# Fitting a nanobody to a BolA-like protein

The surface this nanobody covers on its target, a BolA-like protein from Rhynchospora, combines a helical patch of leucines and polar side chains with a loop leading into a strand. All structures and binding outcomes here are computer predictions, based on how a model rates the interface, and none is measured.

Target sequence: MGVTKEEVETTLTSALKPTHLEVIDTSGGCGASFEVEIVSEQFEGKRLLERHRLVNTALAEQMKQIHALSIKKALTPAQWKPEDKPQE

Starting nanobody: QVQLVETGGGLVQTGGSLRLSCKASGRTDSLWAMGWFRQAPGKERDFVAKIDLILDTTTYADSVKGRFTISRDNASNMVYLLMNNLKPEDTAVYYCAATETWHRDGLKESDYKYWGQGTQVTVSS

Co-folded model of the target and the binder:
Amino acid sequence: MGVTKEEVETTLTSALKPTHLEVIDTSGGCGASFEVEIVSEQFEGKRLLERHRLVNTALAEQMKQIHALSIKKALTPAQWKPEDKPQE
Amino acid sequence: QVQLVETGGGLVQTGGSLRLSCKASGRTDSLWAMGWFRQAPGKERDFVAKIDLILDTTTYADSVKGRFTISRDNASNMVYLLMNNLKPEDTAVYYCAATETWHRDGLKESDYKYWGQGTQVTVSS
């Protein structure tokens, strides 16, 4: 039994309090691979590598069970523009 | 787009040492890992070592543990492979590899998206 999309969402929400969060299970619902797009004020003043470390730290338990993780965006709210949002 | 360029290959006697370098350029700020693979004539490309650029952890193939060291320079986007106590069996083309996706194992050729052109290492008896 793999990690659920909802578990990833709940964990990241609690840890990073994002203003935008998108989690996609790229393993067809098996919970083996995920893509993450996250916008959080907690990324302010941090380089991209440090932002990725915050996500990795928040998901430390889940990362023991999943096979792959891709962070598509790790932005501050100031960097997050309406035209960058997915439509629909 | 990430480009990788290897340097430091050459001819060395058994017991000798070499240091390979890999320069990453382009959009390198999204890379999770960089590593080294090698391919001897007539063989498949085999894993040698990797470094996780987020966690700063290293992983080595059993055949090189204790002899090879992978390291990085954050400021220059350089990854190094220090190869000590070289043996004729280490003769191969060495390839630098990189990926934007974190993989738990990261030991397979298919786990890496970007590749250098390779540098020849020849260890003589």

Mutations are always in the binder. Each variant is built on, and compared with, the best design so far, and its mutations are dropped unless stated otherwise.

## 1. S30->R and H103->E

S30 in CDR1 grazes target L48, while H103 in CDR3 brushes target H67 and A68. The calculation disfavors the pair and gives no reliable pose. Either new charge could be responsible.

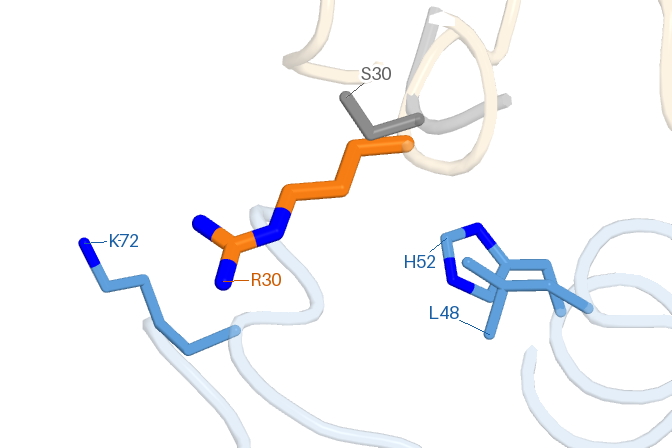
S30->R near target L48, H52 and K72, with the old side chain gray, the new one orange and target residues blue. In every panel, a dashed line is a polar contact in that particular model; the description keeps to bonds found in a majority of the models.

## 2. D29->N and S30->G

Both CDR1 residues make only glancing contact with target L48. This variant is disfavored, and its placement is uncertain. Removing a charge while adding a flexible glycine may unsettle the loop.

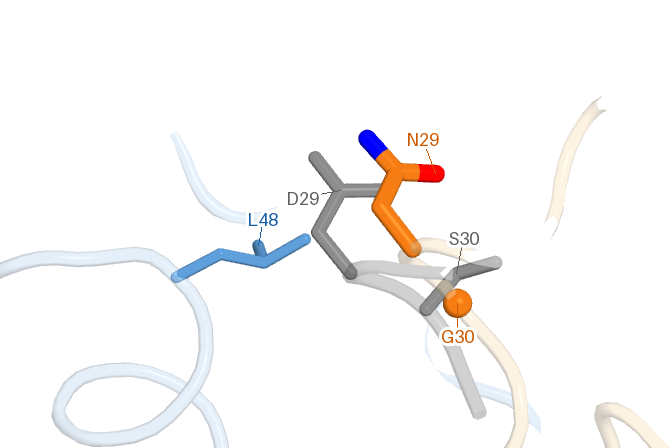
D29->N and S30->G beside target L48.

## 3. D29->G and W102->D

D29 skims target L48. W102 in CDR3 lies against target M63 and I66 through L69, sharing a backbone hydrogen bond with L69. The calculation disfavors the change, and no convincing complex emerges. Trading a broad aromatic ring for a small acid probably hurts on this largely nonpolar patch, though D29->G may contribute.

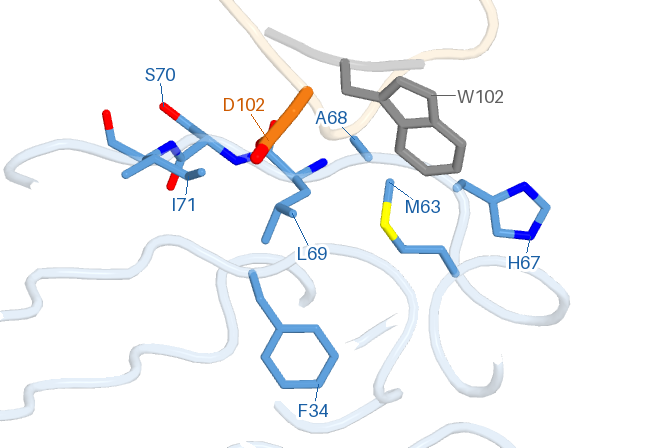
W102->D laid onto the earlier pose, among target M63, H67, A68 and L69.

## 4. H103->G

H103 only lightly touches target H67 and A68. Glycine is disfavored, leaving no dependable pose. With so little contact to lose, the cost may come from a looser CDR3 backbone.

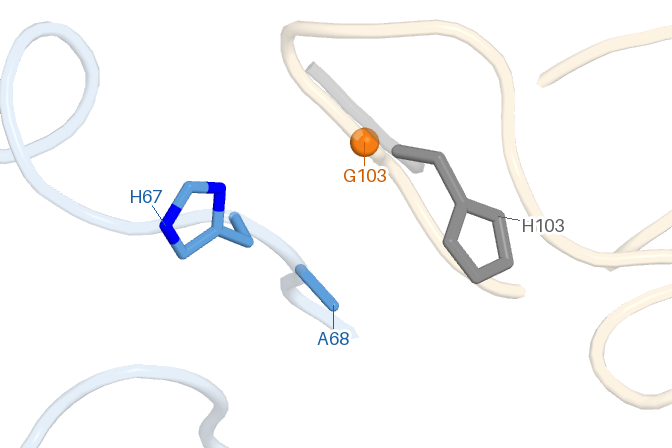
H103->G beside target H67 and A68.

## 5. I54->W and R104->V

I54 in CDR2 nestles among target L49, H52, R53 and N56. R104 in CDR3 rests on target H67 and hydrogen-bonds to the backbone of I66 and H67. Together the mutations are disfavored, and the binder cannot be placed reliably. Tryptophan may crowd the helix, and valine cannot form side-chain hydrogen bonds.

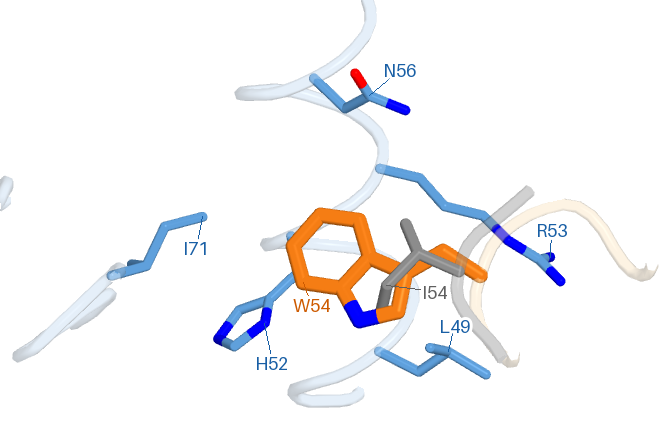
I54->W laid onto the earlier pose, near target L49, H52, R53 and N56.

## 6. R104->I

Here R104, which engages target I66 and H67, changes alone. The calculation disfavors isoleucine and finds no clear binding mode. Arginine's reach and hydrogen-bond donors seem to offer something a branched hydrocarbon cannot.

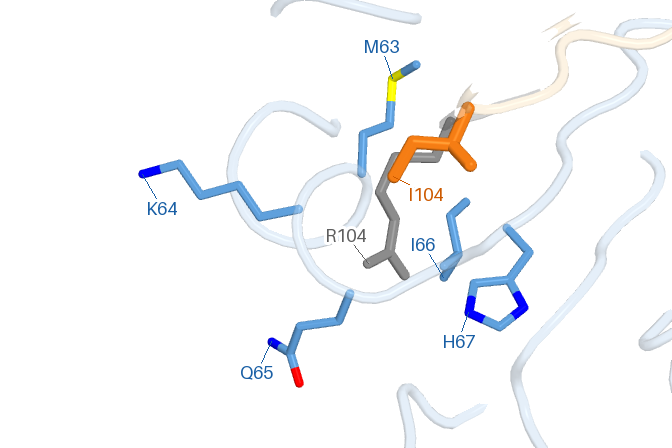
R104->I beside target M63 through H67.

## 7. L53->F

Binder L53 in CDR2 sits just within reach of target L49 and R53. The calculation has no real preference, so leucine stays. The ring settles on target L49 and a backbone hydrogen bond to R53 appears, but binder W102 loses target H67, perhaps cancelling the gain.

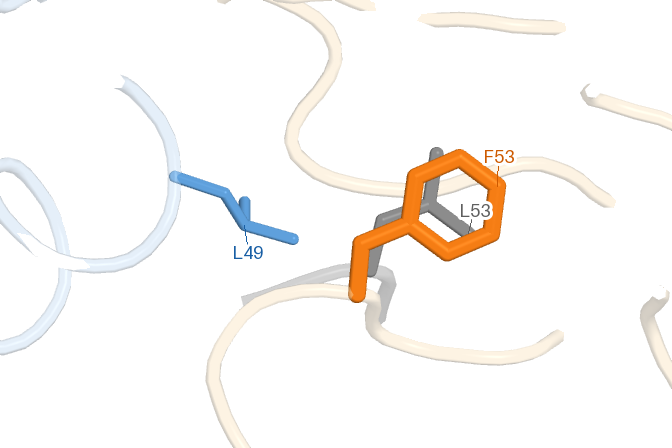
L53->F next to target L49.

## 8. I54->V and H103->F

I54 contacts target L49, H52, R53 and N56, while H103 grazes target H67 and A68. This pair is favored by the calculation and carried forward. V54 keeps target L49 and R53, and F103 presses against target A68. Better nonpolar packing on the strand or an easier fit at the helix could explain it.

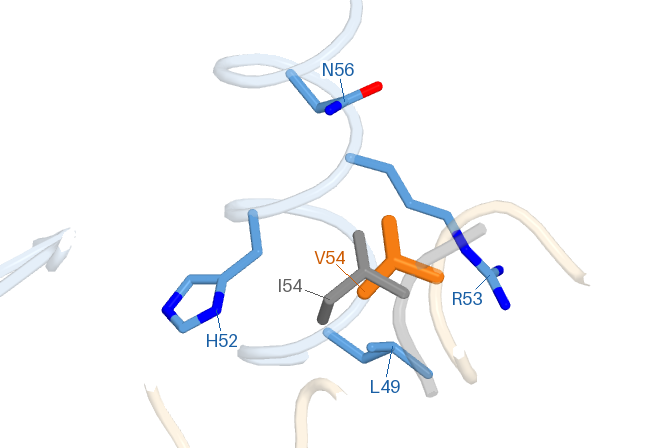
I54->V among target L49, H52, R53 and N56.

## 9. W32->V

In the best design so far, W32 in CDR1 touches target H52, N56 and M63. Valine is favored and kept. It retains only target H52, but binder D56 gains a salt bridge to target R53, and binder L53 a backbone hydrogen bond to the same residue. Less bulk may let the loops resettle, although binder W102 gives up some packing.

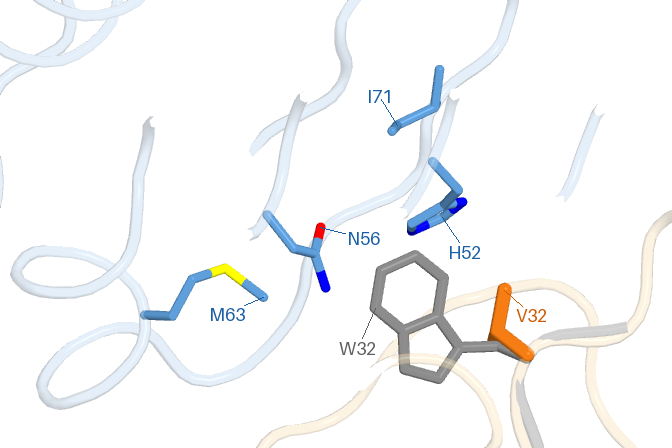
W32->V near target H52, N56 and M63.

## 10. V54->I and L107->A

V54 now meets target H52, R53 and N56, while L107 in CDR3 has no lasting target contact. The result is about level, so neither mutation is kept. I54 adds target L49 and a backbone hydrogen bond to R53, possibly offset by binder V32 losing target H52.

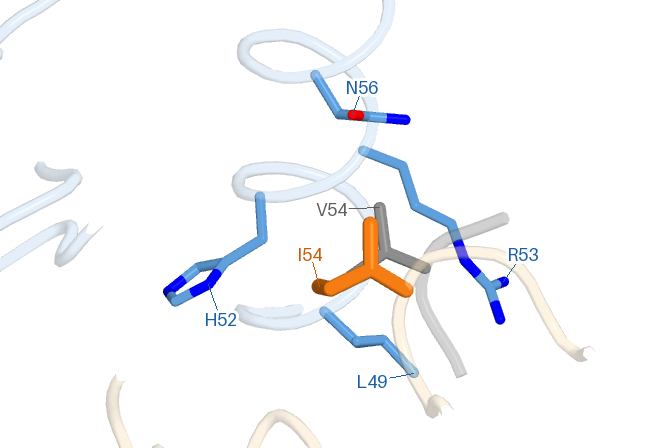
V54->I among target L49, H52, R53 and N56.

## 11. F103->N and R104->H

F103 covers target H67 and A68. R104 lies along target K64 and H67 and bonds to the I66 backbone. The calculation disfavors this variant. N103 makes only faint contact, and H104 holds target H67 but misses K64 and I66, plausibly because it is shorter. Binder D56 also loses its salt bridge.

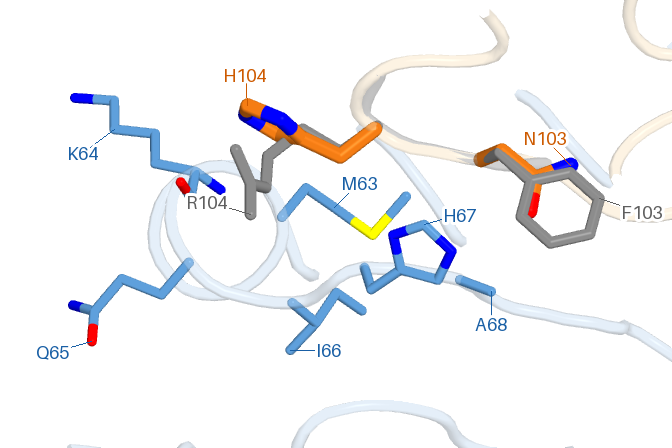
F103->N and R104->H along target M63 through A68.

## 12. L53->I and W102->V

L53 touches target L49 and hydrogen-bonds to R53, while W102 rests on target M63 and L69. The combination is strongly disfavored, with no trustworthy pose. As in variant 3, losing tryptophan is the likely cause, but neither variant isolates it.

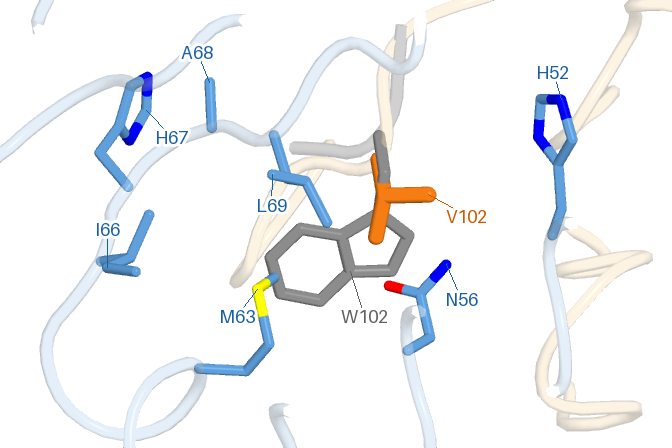
W102->V near target M63, I66, A68 and L69.

## 13. R104->G

This removes the side chain that reaches target K64, I66 and H67. The calculation disfavors it heavily and cannot settle on a complex. Glycine probably both sacrifices those contacts and loosens CDR3.

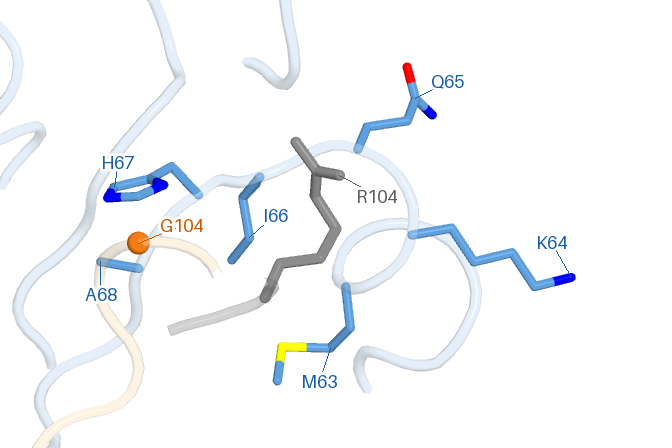
R104->G laid onto the earlier pose, beside target K64, I66 and H67.

## 14. V54->I

V54, against target H52, R53 and N56, now changes alone. Isoleucine is neither favored nor disfavored, and valine stays. I54 touches target R53 and N56, while binder V32 again loses target H52. The extra carbon appears to bring no net benefit.

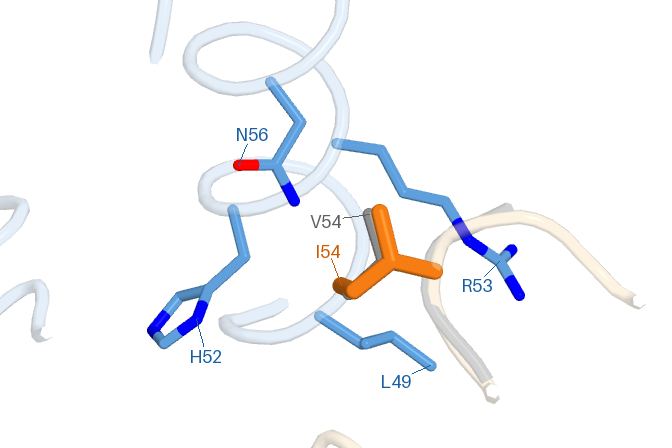
V54->I facing target L49, H52, R53 and N56.

## 15. L55->A and L107->E

Neither L55 in CDR2 nor L107 in CDR3 touches the target consistently. The calculation strongly favors the pair, which becomes the best design so far. The new residues make no persistent contact either. Binder W102 regains target I66, while CDR2 loses some interactions with target R53 and N56, including the salt bridge. These contacts do not explain the gain; an indirect effect on loop shape is possible.

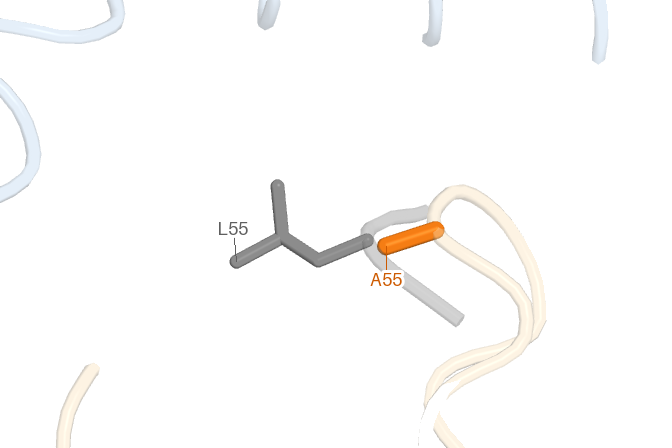
L55->A, with no target residue close enough to draw.

## 16. S30->F

S30 lies at the fringe of target L48. Phenylalanine is disfavored, even though it packs against that leucine. Since variants with arginine or glycine here also fell behind, a small polar serine may suit the loop itself.

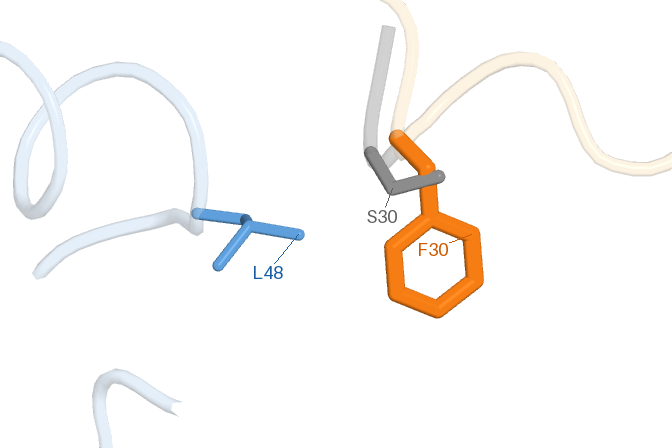
S30->F beside target L48.

## 17. L53->F

L53 is back to grazing target L49 and R53. This time phenylalanine is strongly disfavored. It packs against target L49, and CDR2 recovers its interactions with R53 and N56. However, binder D29 loses target L48, W102 loses target I66, and R104 loses a hydrogen bond to the target Q65 backbone. A mutation that was neutral earlier now seems to engage CDR2 at the other loops' expense.

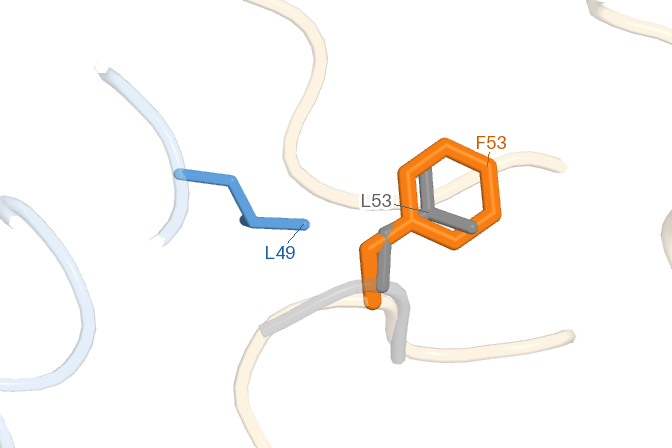
L53->F alongside target L49.

## 18. D29->F and V32->S

D29 leans on target L48, and V32 on target H52. The calculation disfavors the pair. F29 keeps its contact, but S32 has no stable partner, so lost packing on target H52 is one plausible cause.

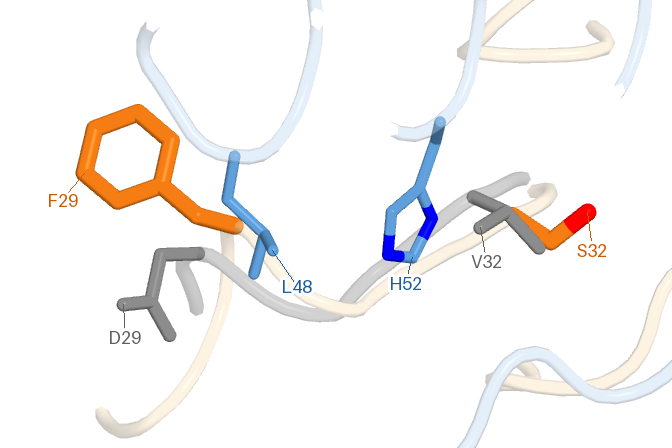
D29->F and V32->S near target L48 and H52.

## What this target wants from a binder

The best design overall is variant 15, carrying W32->V, I54->V, L55->A, H103->F and L107->E. Its predicted binding is far better than that of the start, and its interface is modelled with confidence.

Final nanobody: QVQLVETGGGLVQTGGSLRLSCKASGRTDSLVAMGWFRQAPGKERDFVAKIDLVADTTTYADSVKGRFTISRDNASNMVYLLMNNLKPEDTAVYYCAATETWFRDGEKESDYKYWGQGTQVTVSS

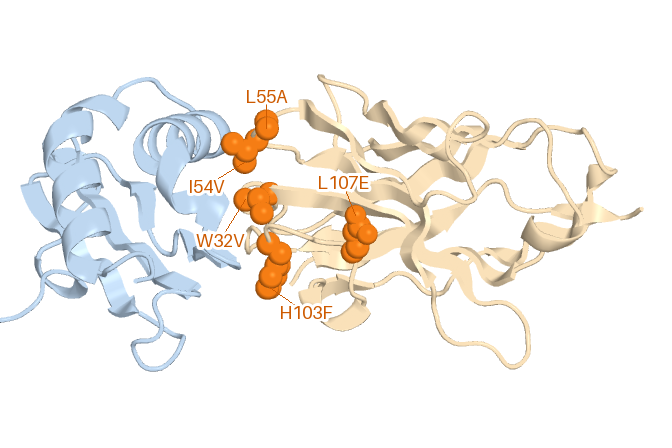
The final complex, with the target pale blue, the binder pale orange and changed side chains as orange spheres.

The predictions favor a CDR3 that pairs with the target's backbone at H67 and L69. They prefer a large aromatic at binder 102, covering target M63, I66, A68 and L69, and arginine at 104, hydrogen-bonding to the backbone of target K64 through I66. Between them, phenylalanine at 103 fits against target A68.

On the helical patch, modest side chains fare well: valine at binder 32 against target H52, valine or isoleucine at 54 against target R53, and the original D29 and S30 near target L48. Alanine at binder 55 and glutamate at 107 are favored as a pair, despite lacking steady contacts.

The calculations argue against shrinking binder W102 or R104, putting glycine at 103, or adding bulk at 30 or 53, where extra contact brings no predicted benefit.